A binder for this site on mouse myelin protein zero-like protein 2 had to satisfy two kinds of chemistry at once. The strands and loops of the Ig-like V-type domain present aromatic rings, which favor being covered, beside polar and charged groups, which need new partners when they lose their water.

The target sequence was: VEIYTSGALEAVNGTDVRLKCTFSSFAPVGDALTVTWNFRPRDGGREQFVFYYHMDPFRPMSGRFKDRVVWDGNPERYDVSILLWKLQFDDNGTYTCQVKNPPDVDGLVGTIRLS

The starting minibinder, 69 residues long, was: SKRRRILKMYLKILKGSIEDLFKTFKMMLEAIEDGDSEESIKKAEKFFERNLERFLKDAEKVIKELKKQ

Predicted complex (target, then binder):
Amino acid sequence: VEIYTSGALEAVNGTDVRLKCTFSSFAPVGDALTVTWNFRPRDGGREQFVFYYHMDPFRPMSGRFKDRVVWDGNPERYDVSILLWKLQFDDNGTYTCQVKNPPDVDGLVGTIRLS
Amino acid sequence: SKRRRILKMYLKILKGSIEDLFKTFKMMLEAIEDGDSEESIKKAEKFFERNLERFLKDAEKVIKELKKQ
């Protein structure tokens, strides 16, 4: 799977931002497709869960991203983007997007630096 | 060889299943430890179960390929 992201984003605290991630795959998209979004703070903290998709979205139920992450993708159109609502100062850092579409499971994650 | 190439493909798919299984295992465990609602815990369990079933199918394919000589 090849992942396409915008690389870097600048956004204003208090606003909403779309973390765009699209992909291409040699295999047809089906119910085996999984999507993982993770966050790594700019100051080097631990990687944190942001969003997971396998047939249905699974949003964070606790922590800093609770109730702020919304599925905005359509996998049939090769789009697995999410919305992050009500940006906070501590949201700056690196977001990664990983797509697996078996048997097409190789490839680098997509990266978005938010500041 | 053809056998090695096929096995490599199945191992990569299995690796992906293992990664997803571990992720959903952690989501389920954290939901329980954090005292999330019963509905939230059941949702996390559903995702874990889906990935467990997928992992088992992918592992079976690797086992069959390993046994071919």

All structures and outcomes here reflect a prediction model's view of the interface, not laboratory measurements.

The binder met the target with two helices. On the first, Lys12 formed a salt bridge with target Asp106, Glu19 and Asp20 paired with target Lys100, and Lys23, Thr24 and Met27 gathered around target Tyr52. On the second, Lys43, Ala44, Phe47 and Arg50 lay along the target loop from His54 to Phe58. Each round applied two swaps to the running best, initially this design.

## Round 1: G16S and F47A

It seemed from the prediction that G16S with F47A left affinity for the target far lower. The binder's Phe47 had rested against target Tyr52, His54, Asp56 and Phe58, whereas alanine held none of them steadily. On the first helix, Gly16 had only grazed target Lys100; serine hydrogen-bonded to it and reached target Val105. These gains may have been too small to repay the loss of a large ring, although the two swaps could not be judged separately. Neither was kept.

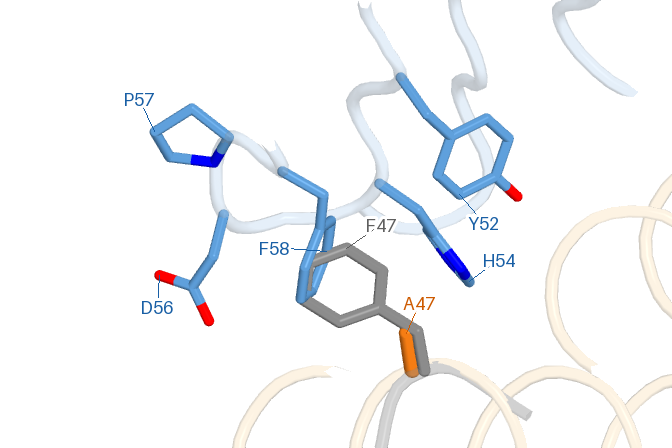
F47A beside target Tyr52, His54, Asp56 and Phe58, with the old side chain gray, the new one orange and target residues blue. Here and below, any dashes link polar atoms that lie close in one sampled model; the text counts only contacts that most of the models share.

## Round 2: I13Y and A44M

When I13Y and A44M were introduced, what we saw was much looser predicted binding. The binder's Ile13 had touched target Pro103, and its Ala44 had sat against target Phe58. Both replacements were larger, so crowding was a possible cause. However, the variant could not be placed reliably on the target, leaving no new contacts to test that idea, and it was dropped.

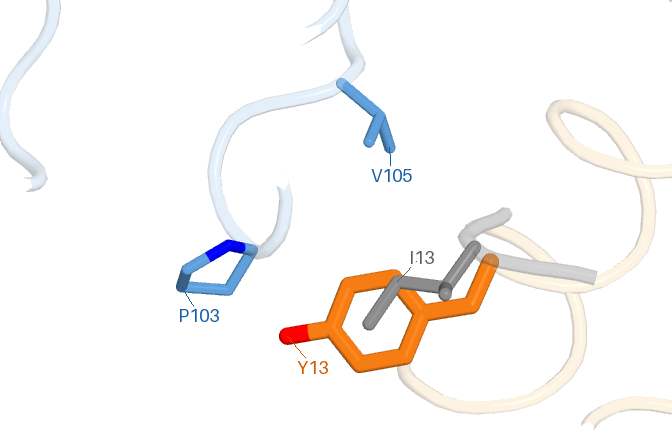
I13Y near target Pro103 and Val105.

## Round 3: F47D and R54L

For the F47D and R54L variant, computed affinity relative to the running best fell steeply. On the second helix, aspartate replaced a ring that had lain against target Asp56 and its aromatic neighbors, while leucine replaced an arginine touching target Ala32. Bringing two carboxylates together could have added repulsion to the loss of packing, but no trustworthy bound arrangement emerged to confirm it. The starting design stood.

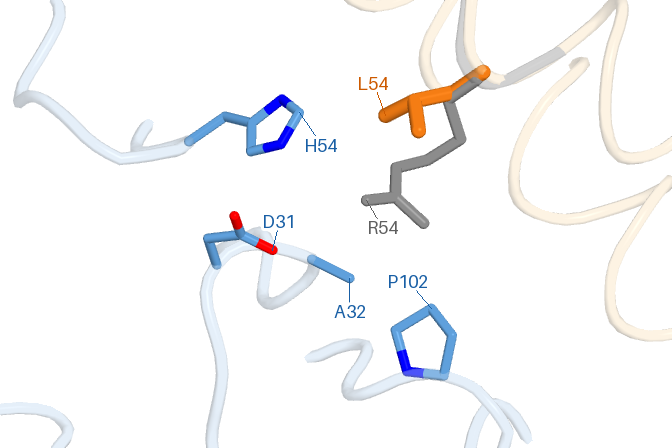
R54L, with the variant laid onto the earlier design's pose, near target Asp31, Ala32, His54 and Pro102.

## Round 4: E19D and T24W

Set against the running best, the E19D and T24W variant was predicted to bind far more weakly. Aspartate, one methylene shorter than the binder's Glu19, lost the salt bridge to target Lys100. Tryptophan kept the contact that Thr24 had made with target Tyr52 and added target Phe58, but the binder's nearby Asp20 came away from target Thr34 and Tyr52. The shortened acid, the bulky ring or both may have disturbed this polar cluster. The pair was discarded.

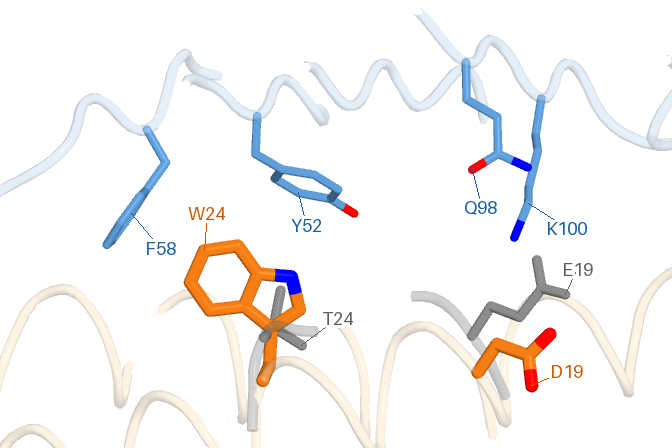
T24W and E19D with target Tyr52, Phe58, Gln98 and Lys100.

## Round 5: E19D and R50H

Versus the running best, E19D with R50H bound far worse in the model. The binder's Arg50 had formed a salt bridge with target Asp56, hydrogen-bonded to the backbone of target His54 and leaned on target Met55. Histidine is shorter and mostly uncharged, so the two swaps plausibly weakened one charge pair on each helix. The modelled complex was too uncertain to show new contacts, and neither swap was retained.

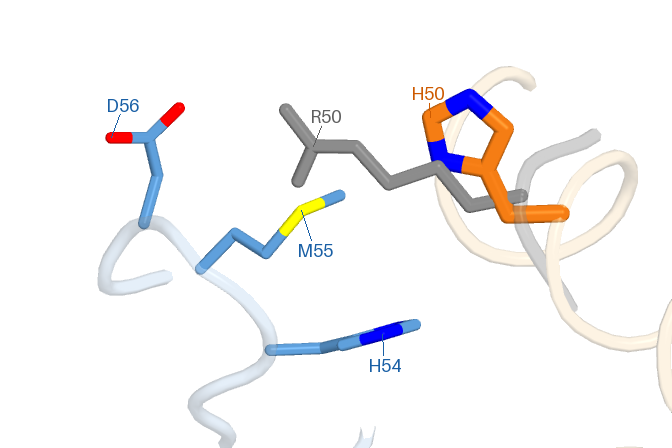
R50H beside target His54, Met55 and Asp56.

## Round 6: I13V and K23I

With I13V and K23I engineered into the binder, the target was predicted to find it a tighter partner. Both first-helix positions kept their neighbors: valine still met target Pro103, and isoleucine, like the lysine before it, lay against target Thr36 and Tyr52. The binder's Asp20 also gained a hydrogen bond to target Tyr52.

Lys23 had made no salt bridge with the target, so a branched hydrocarbon may have supplied similar packing without the cost of partly burying a charge. The gain nevertheless belonged to the pair, and both swaps entered the running best.

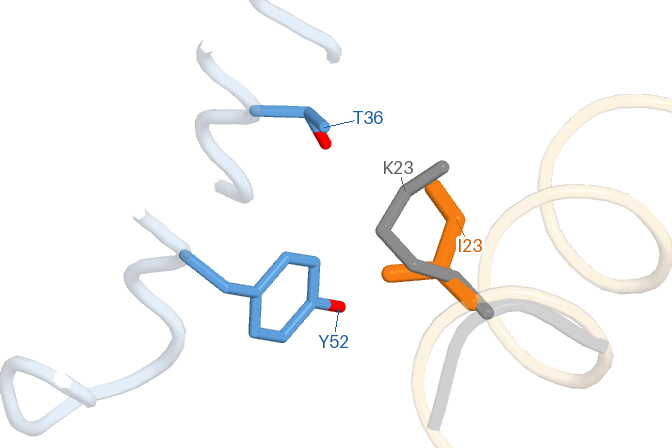
K23I against target Thr36 and Tyr52.

## Round 7: G16S and F47A

On this new background, G16S with F47A appeared to leave predicted affinity much lower. Of the four target residues that the binder's Phe47 had covered, alanine reached only Phe58. Ser16 added a contact with target Val105, but the binder's Asp20 lost its new hydrogen bond and its Ala44 slipped off target Phe58. The changes to the first helix evidently did not make this pair tolerable, and it was set aside.

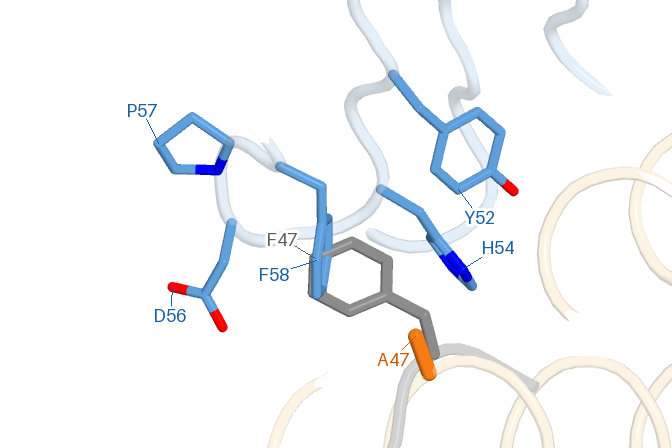
F47A facing target Tyr52, His54, Asp56, Pro57 and Phe58.

## Round 8: G16S and D36A

Introducing G16S and D36A gave roughly steady binding in the prediction. Serine again reached target Val105, which glycine had not, while the binder's Glu19 lost its packing against target Lys100, perhaps an even trade. Asp36, in the binder's loop, had only brushed target Met61 and Ser62, so little was given up when alanine made no lasting contact. The running best was unchanged.

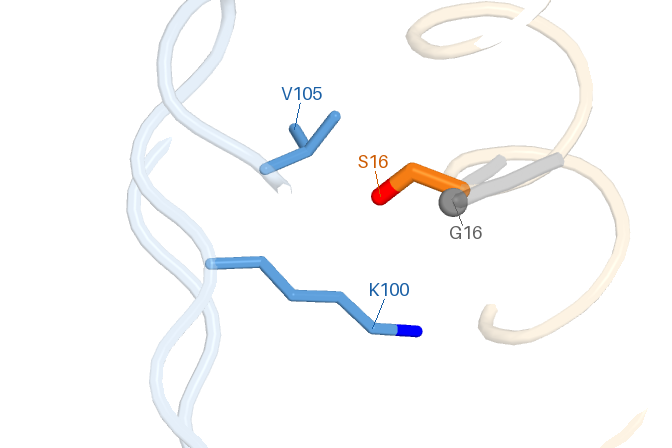
G16S near target Lys100 and Val105.

## Round 9: K43R and F47A

For the K43R and F47A variant, modelled affinity fell relative to the running best. Arginine did what the binder's Lys43 had done, donating a hydrogen bond to the backbone of target Pro57 and lying against target Phe58. Ala47 retained only target Phe58, and the binder's Met27 lost touch with target Phe49. The contacts suggested thinner coverage of the target's aromatic patch, and the swaps were not carried forward.

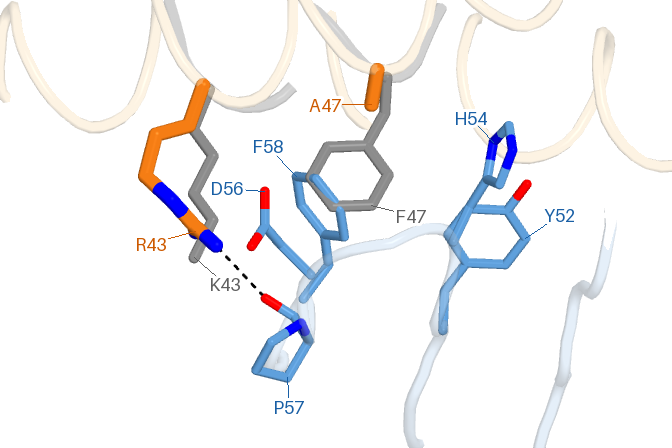
F47A and K43R with target Tyr52, His54, Asp56, Pro57 and Phe58.

## Round 10: M27Y and R50L

Compared with the running best, the M27Y and R50L variant was computed to bind much more weakly. The binder's flexible Met27 had touched three target rings, Phe49, Tyr52 and Phe58, and the stiffer tyrosine missed Tyr52. Leucine at binder position 50 still lay against target His54 and Met55, but could form neither arginine's salt bridge nor its hydrogen bond. Either loss could have mattered, and both swaps were rejected.

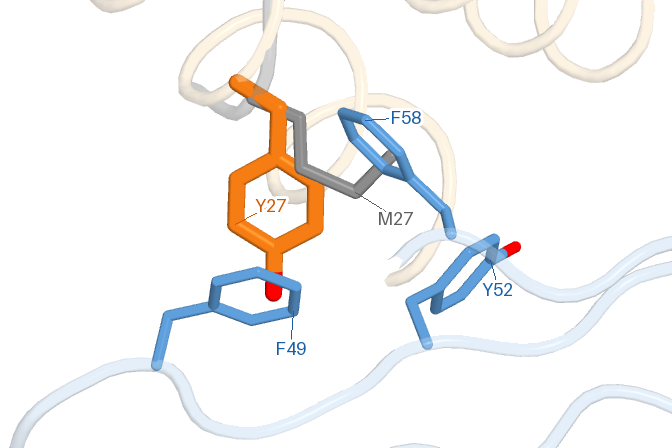
M27Y among target Phe49, Tyr52 and Phe58.

## Round 11: G16S and E60N

Versus the running best, G16S with E60N was predicted to bind about equally well. Position 60, on the binder's second helix, had no stable target contact as either glutamate or asparagine. Ser16 once more picked up target Val105 as Glu19 packed less against target Lys100, and the binder's Asn51 lost a hydrogen bond to target His54. Serine thus seemed to fit without offering a net benefit, and the pair was not adopted.

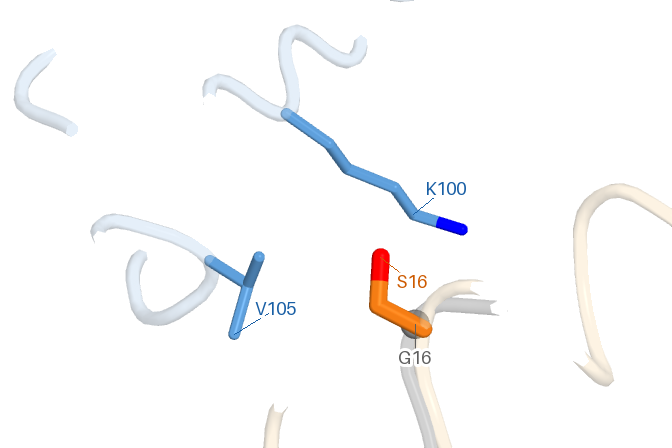
G16S alongside target Lys100 and Val105.

## Round 12: K46R and R50E

Once K46R and R50E were built in, the model made the binder a looser partner for the target. Its Lys46 had made no steady contact, but arginine there formed a salt bridge with target Asp56. Meanwhile, glutamate at binder position 50 gave up the original bridge to that residue and scarcely reached target His54. A relocated charge pair apparently could not replace the combined packing and hydrogen bonding, and the new acid may also have been repelled by target Asp56. The running best stayed.

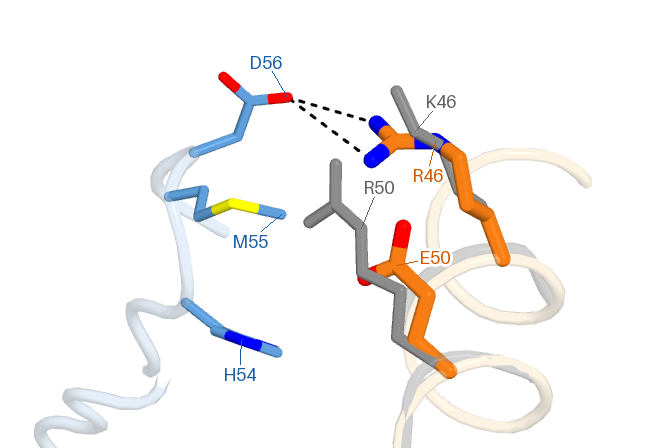
R50E and K46R near target His54, Met55 and Asp56.

## Round 13: F25Y and R54Q

It seemed that F25Y with R54Q left computed affinity for the target higher. Position 25, on the binder's first helix, made no persistent target contact with either ring. On the second helix, Arg54 had rested on target Ala32, which glutamine only skimmed. The contacts did not explain the improvement, and an effect on the binder's own fold or charge remained conjecture. Both swaps joined I13V and K23I in the running best.

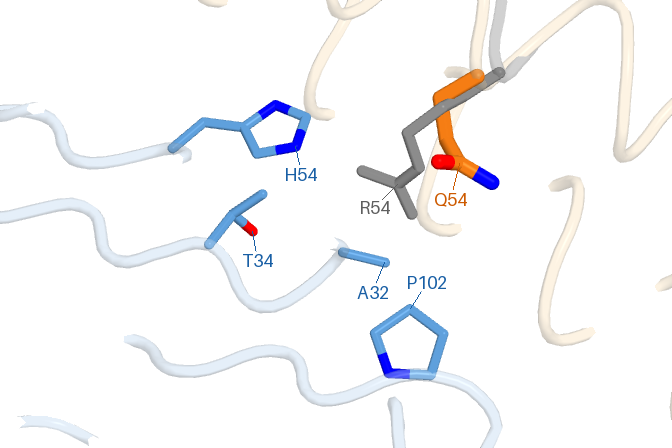
R54Q near target Ala32, Thr34, His54 and Pro102.

## Round 14: K43R and F47A

When K43R and F47A were introduced into the updated design, the prediction showed looser binding. The binder's Arg43 preserved the hydrogen bond to the backbone of target Pro57, but neither it nor Ala44 now lay against target Phe58. Ala47 touched that ring alone, giving up phenylalanine's other three partners. As before, a methyl group appeared too small to span this surface, and the pair was dropped.

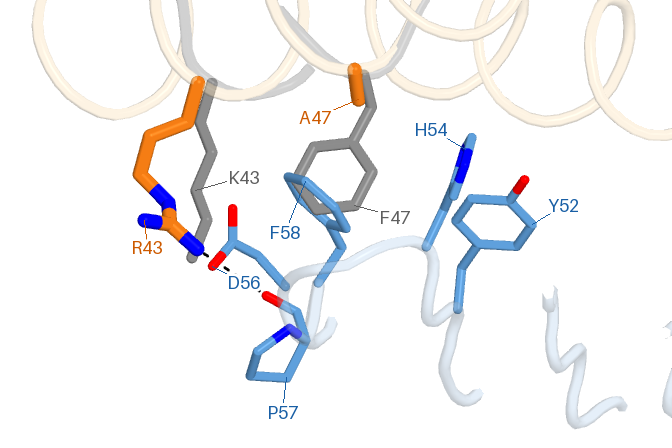
F47A and K43R beside target Tyr52, His54, Asp56, Pro57 and Phe58.

## Round 15: G16S and R50I

For the G16S and R50I variant, expected affinity fell below that of the running best. Unlike glycine, the binder's Ser16 made a backbone hydrogen bond with target Lys100 and touched target Val105. Isoleucine kept only target Met55 from among Arg50's partners, losing His54 and Asp56. Since serine had been tolerated in two other pairs, the missing polar contacts were the likelier explanation. Neither swap was kept.

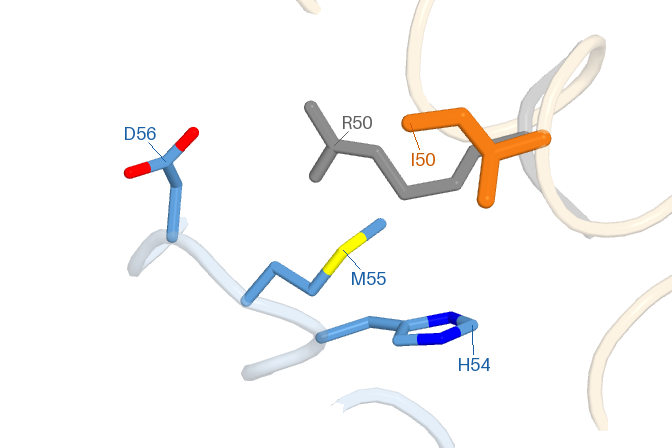
R50I next to target His54, Met55 and Asp56.

## Round 16: F47A and R50I

Set beside the running best, the F47A and R50I variant bound far more weakly in the model. The binder's Ala47 again met only target Phe58, while Ile50 touched target His54 and Met55 without arginine's polar bonds. These positions lay about one helical turn apart, and both had engaged target His54 and Asp56. Changing them together probably removed much of the hold on that loop, and the variant was discarded.

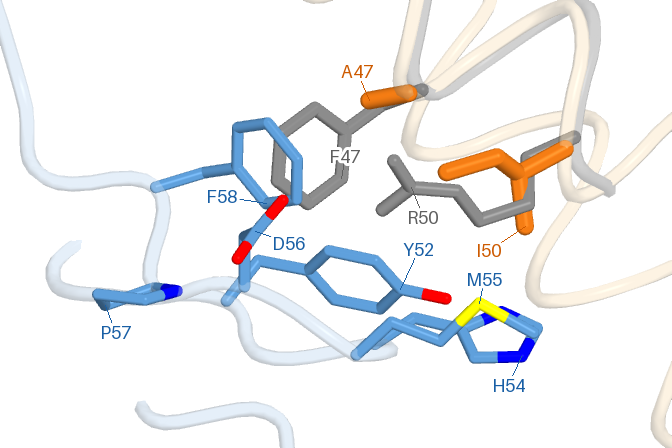
F47A and R50I with target Tyr52 and the loop from His54 to Phe58.

## Round 17: K43R and R50I

Versus the running best, K43R with R50I was predicted to bind worse. The binder's Arg43 reproduced lysine's contacts with target Pro57 and Phe58, whereas Ile50 held only target Met55. An arginine elsewhere on the helix thus did not restore the bonds to target His54 and Asp56, suggesting that the placement of the charge mattered. The running best was retained.

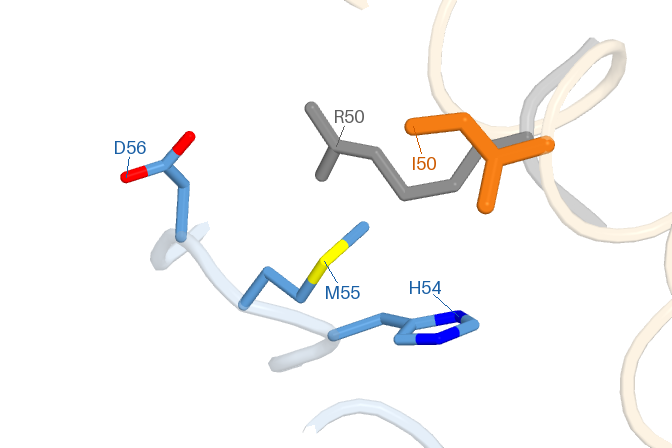
R50I facing target His54, Met55 and Asp56.

## Round 18: D36A and F47A

With D36A and F47A engineered in, the target was expected to find the binder a looser partner. In the binder's loop, Ala36 remained at the fringe of target Met61, much as aspartate had. Ala47 kept only target Phe58, and the binder's Arg50 stopped packing against target His54, hinting that the ring had helped to seat its neighbor. A new contact between the binder's Ala31 and target Met61 apparently did not compensate, and the swaps were left out.

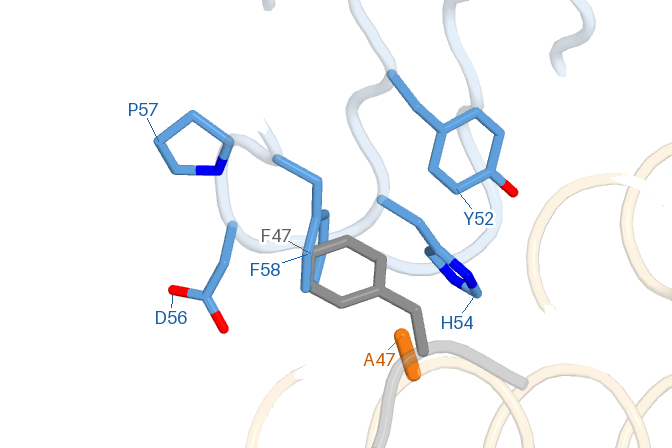
F47A near target Tyr52, His54, Asp56, Pro57 and Phe58.

## The resulting design

The best design overall came from round 13, carried I13V, K23I, F25Y and R54Q, and was predicted to bind far better than the start, with a confidently modelled interface.

Its sequence was: SKRRRILKMYLKVLKGSIEDLFITYKMMLEAIEDGDSEESIKKAEKFFERNLEQFLKDAEKVIKELKKQ

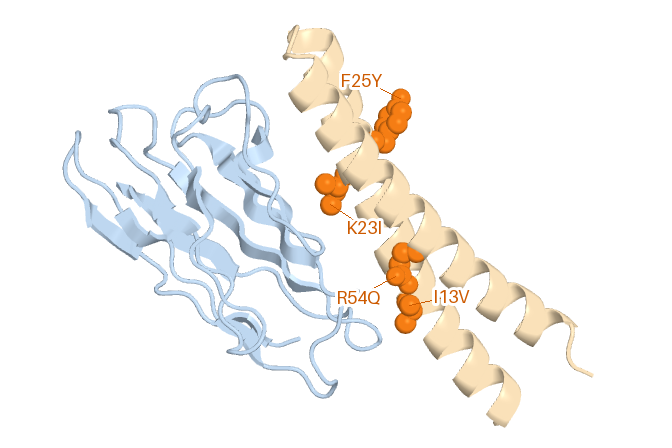
The whole final complex, with the target pale blue, the binder pale orange and side chains that differ from the start as orange spheres.

The predictions favored a nonpolar center bordered by well-placed polar groups. At the center, the binder's Ile23, Thr24, Met27, Ala44 and Phe47 covered target Phe49, Tyr52 and Phe58. The preferred combination had an aromatic ring at binder position 47, a flexible hydrophobic chain at 27, a branched one at 23, and small residues at 24 and 44.

Around that center, the favored design kept Arg50 for target Asp56 and the His54 backbone, Asn51 for target Tyr52 and His54, and a long basic residue at 43 for the backbone of target Pro57. On the first helix, the acids Glu19 and Asp20 answered target Lys100, Lys12 paired with target Asp106, Val13 touched target Pro103, and Asp34 hydrogen-bonded to target Ser62.

Because swaps always came in pairs, each single-position preference remained an inference. The most consistent warning was against replacing the binder's Phe47 or Arg50, since every variant that did so had weaker predicted binding. With less evidence, the predictions also disfavored shortening its Glu19 or adding bulk at its positions 13, 24, 27 and 44.